# A nanobody against a phage virion morphogenesis protein

The target is a phage virion morphogenesis protein from an unclassified Psychrobacter, and the sequence used may be a single domain of it.

Target sequence: MSTAITWQGLADCRALFARLREQTDDLTPILDTIGHELTESTKERIADEKKTPEGTAWKPLTEKYARYKSRKSSGGLLVYTGMLLQSITYNVPTQRKVVVGATEEYAKYVQAERPFLGISNDDSNAIIKHIKRALRDAN

The binder is a 116-residue nanobody, numbered sequentially along its chain rather than by an antibody scheme.

Starting sequence: QVQLVESGGGLVQPGGRLRLSCAASGFKPRILMVQWYRQSPGTERELVAAILIGSGVTDYGDSVKGRFTISRDNAKTTVYLEMNSLKPEDTATYYCSAIGVAGQYWGRGTQVTVSS

The two are predicted to dock like this:
């Protein structure tokens, strides 16, 4: 991955996640769910061209991104956006971590100017809901 | 699974118009972007037009800008390519592609032939 973030428990949900670890030997299903959630929200952030994970509106990147693109190929801006969307993926390297990132080399330049990787408040709320549901099902 | 179907291709005289449609059916993951590509024999596929489904933001290839318009219906289930002022150089197989949260999908293509 050319740029990535790691989720390994938010302060607000660390106790909930620790409780889940006490109740099951295999956290892969919940970690895969979190990875999928973060991947989807990241793709939606890129596609909607709205805001950073913190809620700040993106500045126009069209000319800067277009100049970088023109040195590499002749595709339009939405061709590069499509390639970036397809490169968003996650993995679960341990029973405690989810890593979400992009495999395209130019993604680090986009991330620097238009941050799309990160954990928003909506992401945190969705993660908490998934963990609470998993705790209910384990009982 | 997503099933993309293009329609609206055919034979038209230079200066004419056509409207292509791309519809998705079957299992439908959230679709983020639709693109139209075209390809003539012996050439690589070229981008014709693209639309972000949520925002409606569009982009066009230089050779079709001002002549072609990409749009979507209000239900966001069908994407259209309106082609005006058609030229013999527009002759190609036209393909729609959908990029969703789960990956990219392609239609089988529809033929457009611009000839007198």

The site has two main parts: a helical stretch of the target from His36 to Asp48, rich in charged side chains, and a more hydrophobic stretch from Leu77 to Gln86. All structures here are computed, as is every verdict on whether a change helps, harms or preserves binding; nothing is measured. Each round modifies the running best and is compared with it.

## The CDR loops across the site

Round 1 puts aspartate in place of Gly100 and serine in place of Val101, in CDR3, a predicted regression from the starting design. Asp100 only grazes the target's Lys43, as glycine does, and Ser101 keeps valine's contact with Glu40 and backbone hydrogen bond to Lys43. The binder's Arg30 stops packing against the target's Glu44, but the changed positions themselves offer little explanation.

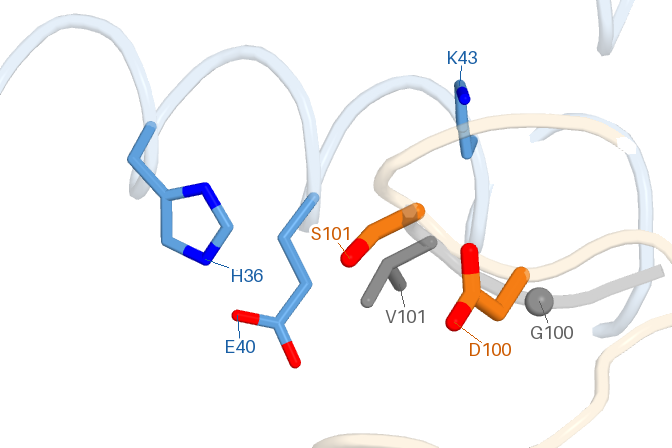
Ser101 and Asp100 near the target's His36, Glu40 and Lys43, with old side chains gray, new ones orange and target residues blue. Here and below, any dashes link polar atoms that lie close in one sampled model; the text goes by what most predictions agree on, which may be fewer bonds.

In round 2, aspartate in place of Arg30 and glycine in place of Ala50 weaken predicted binding. Arginine's salt bridge with the target's Glu44 gives way to two negative charges close together, and glycine lacks the methyl group that rests on the target's Leu78. Either loss could contribute.

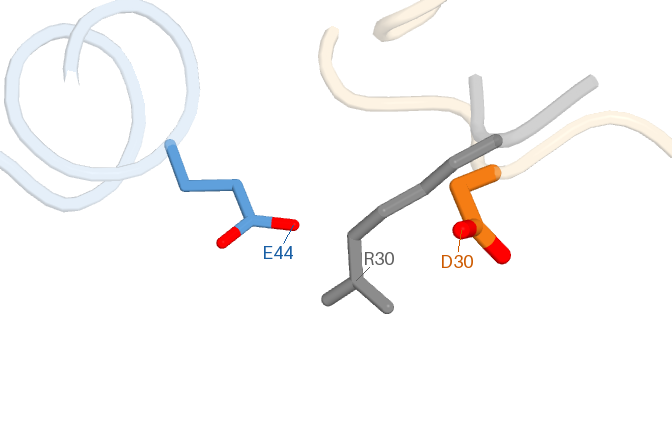
Aspartate in place of Arg30, beside the target's Glu44.

Round 3 brings phenylalanine in place of Met33, serine in place of Ile99, glutamine in place of Val101 and methionine in place of Gln104, and is predicted to reduce affinity sharply. The complex cannot be modelled reliably, so the new contacts are unknown. In the running best, Met33 and Ile99 together cover the target's Leu78, Thr81, Gly82, Leu85 and Gln86, a surface that a rigid ring and a small polar group may fit poorly.

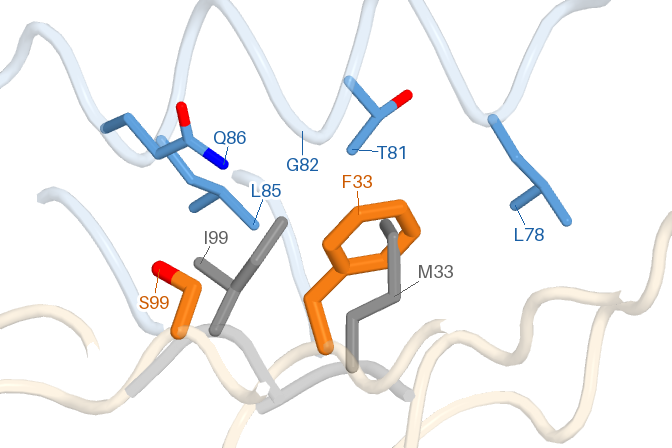
Phe33 and Ser99 with the target's Leu78, Thr81, Gly82, Leu85 and Gln86.

Round 4 tries phenylalanine in place of Arg30 and serine in place of Asp59, with a strongly unfavorable predicted effect. No dependable binding arrangement emerges. Phenylalanine cannot reproduce the salt bridge to the target's Glu44, and serine may be too short for aspartate's hydrogen bonds to the backbone of the target's Leu77 and Leu78.

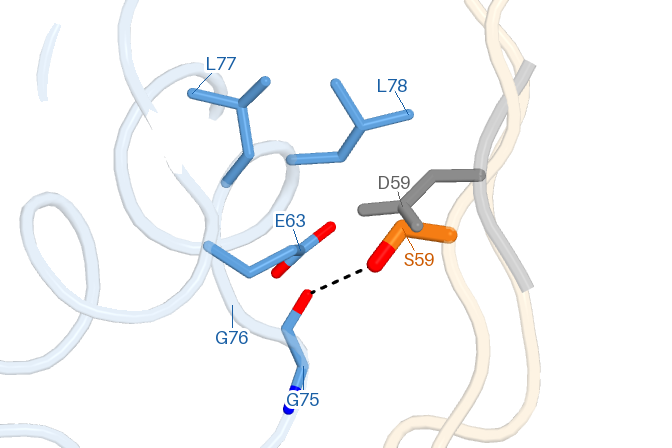
Serine in place of Asp59, with the target's Glu63 and Gly75 through Leu78.

Once round 5 sets proline in place of Leu32 and valine in place of Ala50, the modelled interaction is badly undermined. The binder's placement becomes uncertain. Leu32 normally lies against the target's Lys43 and Ala47, and proline could distort CDR1 there, while valine may be an awkward fit against the target's Leu78.

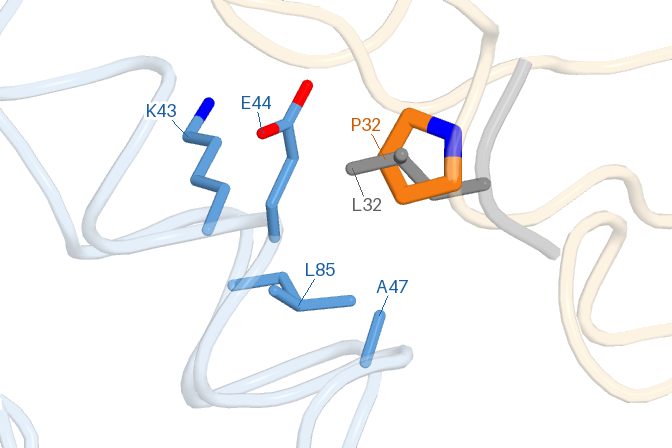
Proline in place of Leu32, near the target's Lys43, Glu44, Ala47 and Leu85.

## CDR1 and CDR3 along the charged helix

Round 6 evaluates isoleucine in place of Gln35 and histidine in place of Val101, and the computed call is about neutral. Ile35 gives up glutamine's hydrogen bond to the backbone of the target's Leu78. His101 keeps valine's contacts and also packs against and hydrogen bonds to the target's Glu44. Loss and gain may cancel, and the starting design remains the running best.

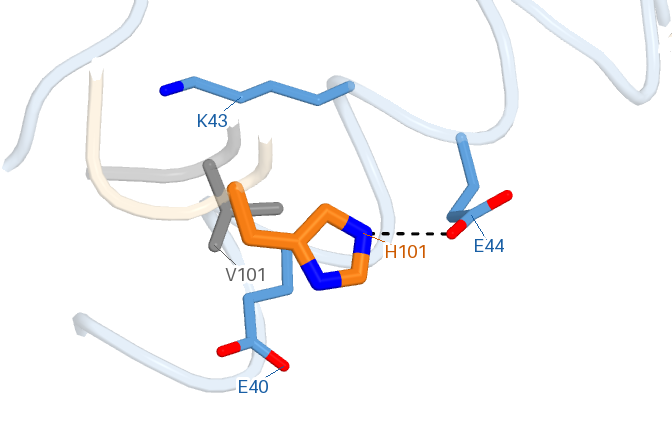
Histidine in place of Val101, with the target's Glu40, Lys43 and Glu44.

Round 7, with glutamate in place of Ala50 and lysine in place of Val101, is a large predicted regression. There is no trustworthy model of the complex to inspect. Lysine might suit the target's Glu40 but would also approach its Lys43, and glutamate would bring a charge against its nonpolar Leu78.

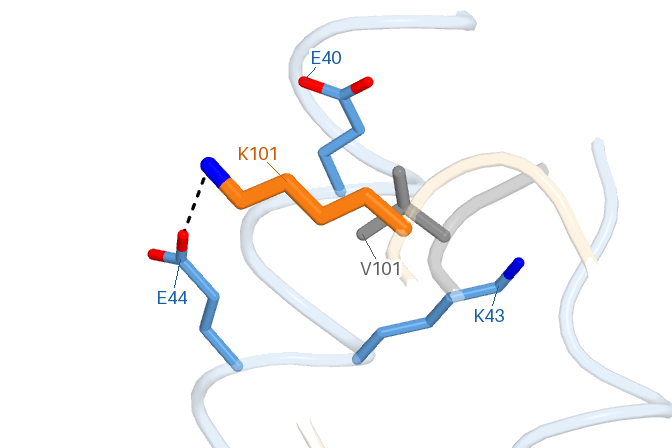
Lysine in place of Val101, by the target's Glu40, Lys43 and Glu44.

In round 8, phenylalanine in place of Leu32, leucine in place of both Ile99 and Gly100, and arginine in place of Val101 greatly weaken predicted binding. No clear binding mode survives. Three consecutive CDR3 residues change, so the loop may no longer present its backbone to the target's Lys43, but no single change can be blamed.

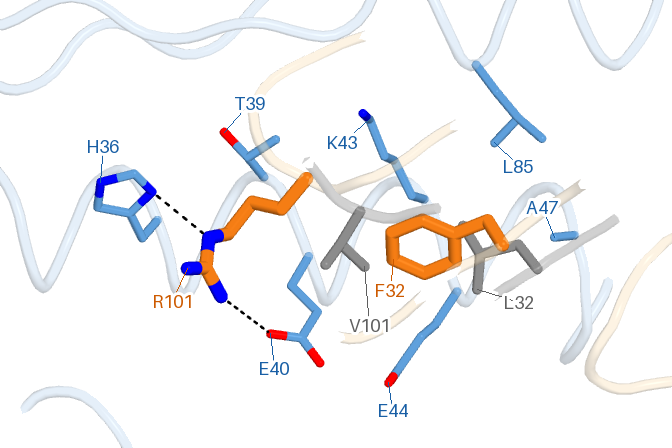
Phe32 and Arg101 with target residues including His36, Glu40, Lys43 and Glu44.

Round 9 combines phenylalanine in place of Leu32 with glutamate in place of Ile99, and is predicted to enhance affinity. The broad ring keeps leucine's contacts with the target's Lys43 and Ala47 and extends to Glu44. Glu99 leaves the target's Gly82, stays against Leu85 and Gln86, and forms a salt bridge with Lys43. CDR3 also appears better seated: Gly100 gains a backbone hydrogen bond to that lysine, and Val101 reaches the target's His36 and Thr39. The two changes share the credit and are carried forward as the running best.

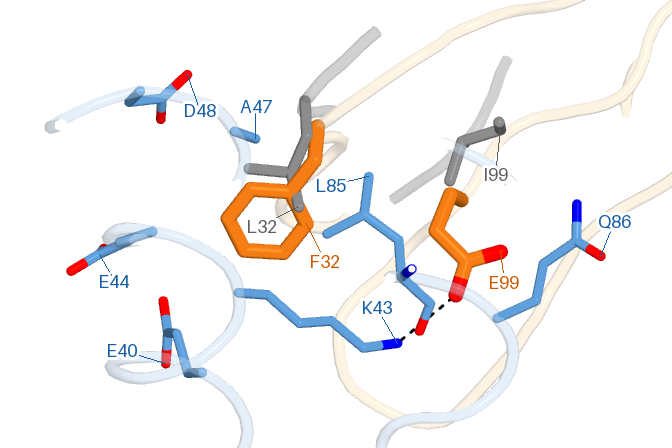
Phe32 and Glu99 with target residues including Lys43, Glu44, Ala47, Leu85 and Gln86.

Round 10 introduces tyrosine in place of Pro29, valine in place of Glu99, phenylalanine in place of Val101 and arginine in place of Gln104, and the predicted effect is unfavorable. Tyr29 gains the target's His36, Arg104 adds a hydrogen bond to its Gln86, and Phe101 keeps valine's contacts. Val99 still touches the target's Leu85 and Gln86 but has no salt bridge to Lys43. That loss may matter, though the contacts do not settle it; added contacts alone do not guarantee improvement.

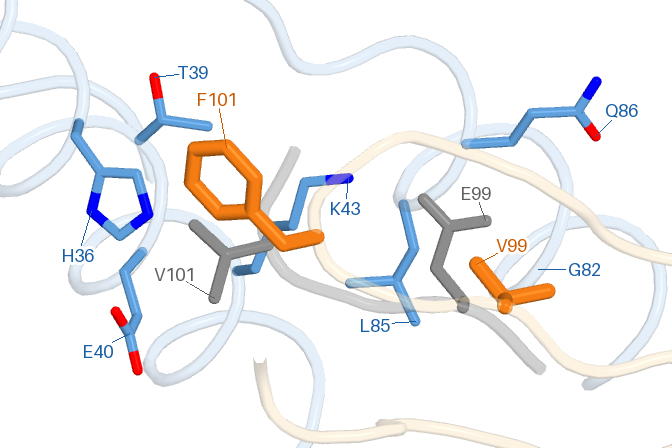
Phe101 and Val99 with target residues including His36, Glu40, Lys43, Leu85 and Gln86.

## CDR2 beside the target's Leu78

Once round 11 puts isoleucine in place of Leu52 and serine in place of Gly100, the modelled interaction is severely undermined. These modest substitutions leave no credible docked structure. Leu52 spans the target's Ala47 and Leu78, where isoleucine's earlier branch may fit differently. Gly100 may also need backbone flexibility that serine lacks.

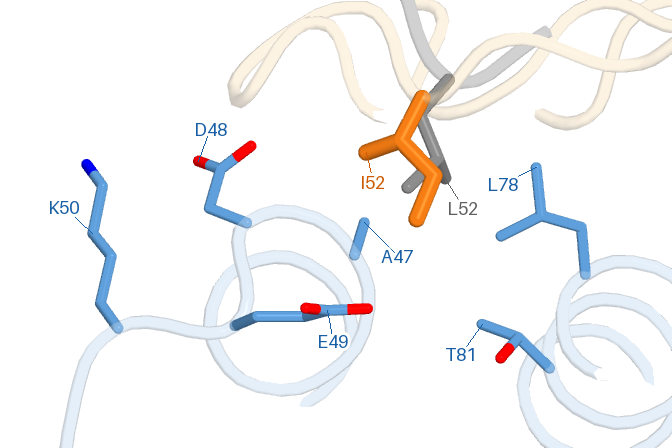
Isoleucine in place of Leu52, with target residues including Ala47, Leu78 and Thr81.

Round 12 evaluates tryptophan in place of Leu52 and valine in place of Asp59, and the computed call is strongly unfavorable. Again the binder cannot be placed with confidence. Tryptophan may overfill the space between the target's Ala47 and Leu78. Valine removes a negative charge near the target's Glu63, but its side chain cannot hydrogen bond to the backbone of Leu77.

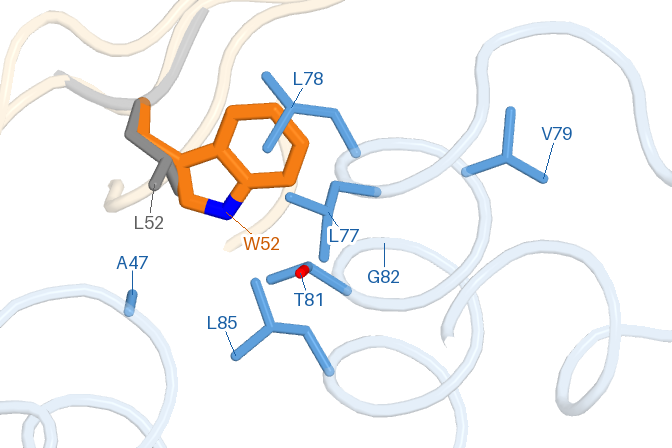
Tryptophan in place of Leu52, laid onto the earlier design's pose near the target's Ala47, Leu77 and Leu78.

## CDR3 and its neighbors around the target's Lys43

Round 13 has leucine in place of Phe32, alanine in place of Val57, serine in place of Val101 and tyrosine in place of Gln104, a large predicted regression. Positions 32, 57 and 104 keep their partners. Ser101, however, loses the target's His36 and Thr39 and lies against Glu40 and Glu44. The backbone hydrogen bonds from positions 100 and 101 to the target's Lys43 disappear, suggesting that CDR3 has slipped.

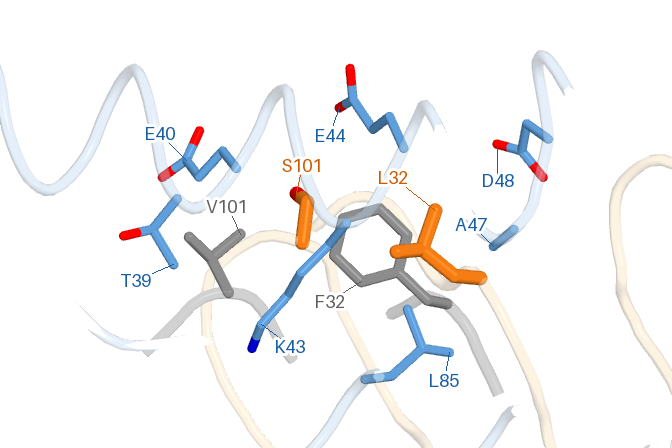
Leu32 and Ser101 with target residues including Thr39, Glu40, Lys43 and Glu44.

In round 14, methionine in place of Asp59, asparagine in place of both Glu99 and Val101, and glutamine in place of Gly103 markedly weaken predicted binding. The model is too uncertain to give new contacts. Methionine is a poor substitute for aspartate's hydrogen bonding to the target's Leu77 backbone, and the asparagines remove a charge and a nonpolar group from beside the target's helix.

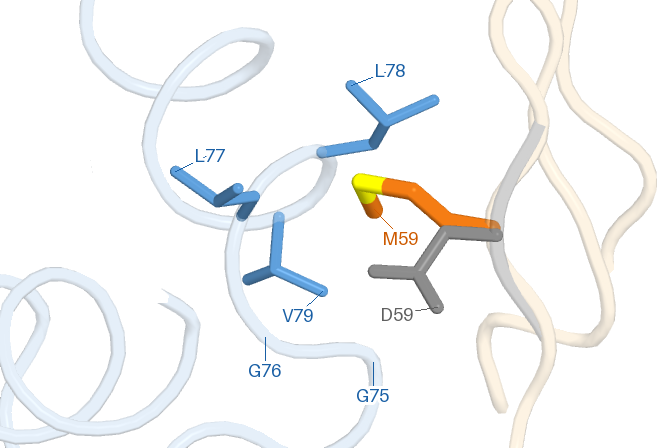
Methionine in place of Asp59, laid onto the earlier design's pose beside the target's Gly75 through Val79.

Round 15 uses valine in place of Ile51, methionine in place of Val57, threonine in place of Glu99 and proline in place of Val101, and is predicted to reduce affinity greatly. No convincing complex results. Positions 51 and 57 only brush the target's Leu78 in the running best, so suspicion falls on CDR3. Threonine cannot form the salt bridge to the target's Lys43, and proline may bend the backbone away from it.

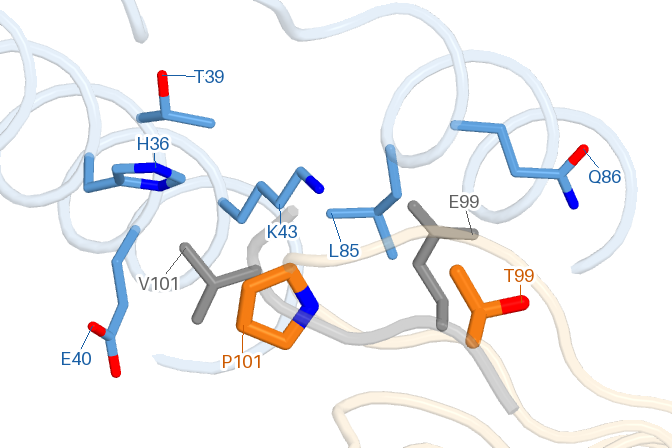
Pro101 and Thr99 with the target's His36, Thr39, Glu40, Lys43, Leu85 and Gln86.

Round 16 pairs leucine in place of Phe32 with threonine in place of Val101, and the predicted effect is strongly unfavorable. Leu32 touches the same target residues as phenylalanine. Although threonine is nearly valine's shape, the pattern of round 13 recurs: position 101 leaves the target's His36 and Thr39, and both backbone bonds to Lys43 vanish. The smaller residue at 32, the hydroxyl at 101, or both may unseat the loop.

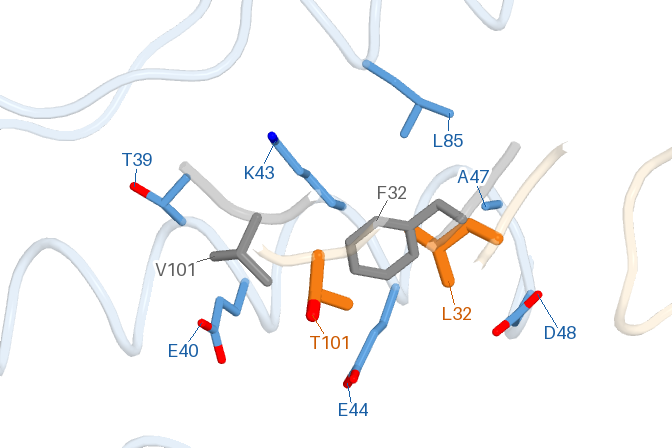
Leu32 and Thr101 with target residues including Thr39, Glu40, Lys43 and Glu44.

## The flanks of CDR2 and CDR3

Once round 17 puts isoleucine in place of each of Thr58, Glu99 and Gly103, and serine in place of Gln104, the modelled interaction is strengthened. Ile99 gives up the salt bridge to the target's Lys43 and regains Gly82 alongside Leu85 and Gln86, so that bridge is evidently dispensable. Ile58 only skims the target's Leu78, Ile103 has no stable partner, and Ser104 largely withdraws from the target's Gln86. Better nonpolar packing at 99 may help, but the contacts explain the gain only partly. All four changes enter the running best.

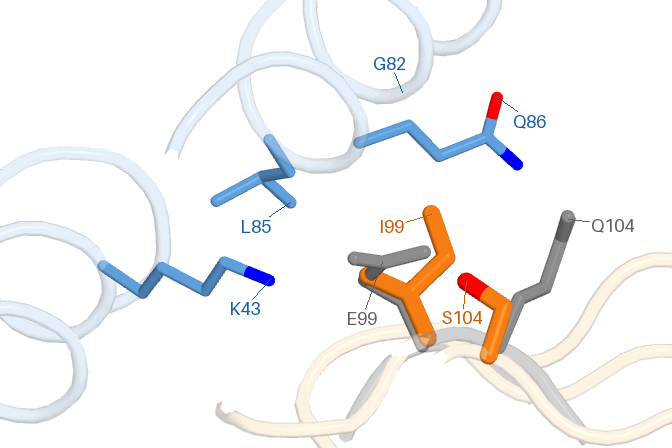
Ile99 and Ser104 with the target's Lys43, Gly82, Leu85 and Gln86.

Round 18 evaluates methionine in place of Phe32, tyrosine in place of Ala50, asparagine in place of Asp59 and phenylalanine in place of Ser104, and the computed call is strongly unfavorable. The binder has no well-defined position. Methionine removes the ring lying along the target's Glu40, Lys43, Glu44 and Ala47, tyrosine may crowd its Leu78, and asparagine alters the group that bonds to the nearby target backbone.

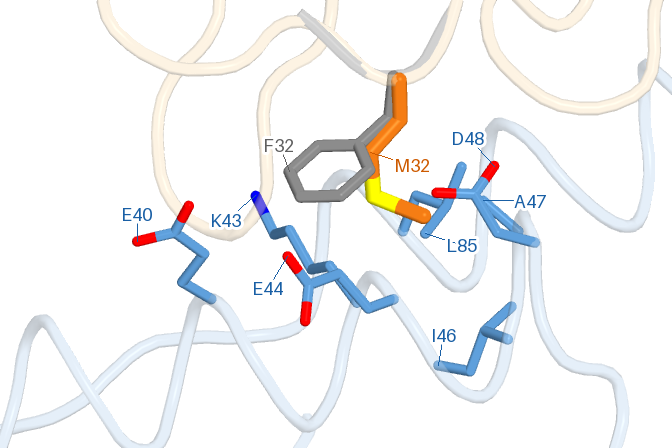
Methionine in place of Phe32, laid onto the earlier design's pose with target residues including Glu40, Lys43, Glu44 and Ala47.

## What this target wants from a binder

The best design overall comes from round 17, with a confidently modelled interface and far better predicted binding than the start. It differs from the start by Phe32, Ile58, Ile103 and Ser104.

Final sequence: QVQLVESGGGLVQPGGRLRLSCAASGFKPRIFMVQWYRQSPGTERELVAAILIGSGVIDYGDSVKGRFTISRDNAKTTVYLEMNSLKPEDTATYYCSAIGVAISYWGRGTQVTVSS

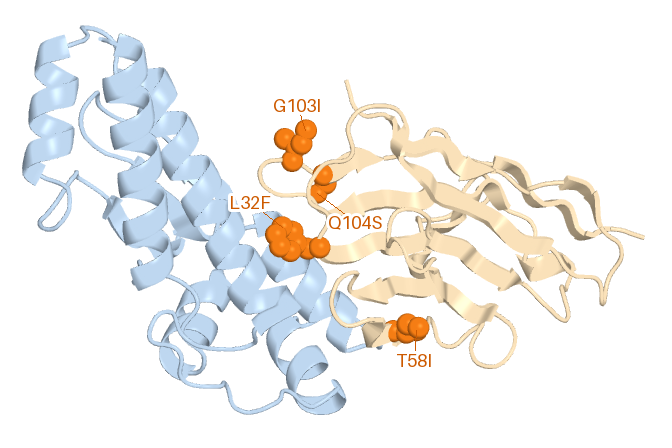
The final complex, with the target pale blue, the binder pale orange and side chains that differ from the start as orange spheres.

Along the charged helix, the predictions favor a positive Arg30 pairing with the target's Glu44 and Asp48, and an aromatic Phe32 lying across the helix. They also favor flexible Gly100 and nonpolar Val101, whose backbones bond to the target's Lys43 while the valine meets His36, Thr39 and Glu40. Histidine at 101 appears tolerable in the one combination tried.

Around the target's Leu78, they favor closely fitted nonpolar side chains: the binder's Met33, small Ala50 and Leu52, with framework Leu47 against the target's Val79. Asp59 supplies hydrogen bonds to the backbone of the target's Leu77 and Leu78, and every design replacing it fares far worse in prediction, despite its closeness to the target's Glu63. Ile99 covers the target's Gly82, Leu85 and Gln86, though glutamate also serves there alongside Phe32.

The predictions argue against a negative charge at binder position 30, resizing 50, reshaping 52, replacing Asp59 or Gly100, and putting small polar residues or proline at 101. Because every round changes several residues together, these preferences are inferences from combinations.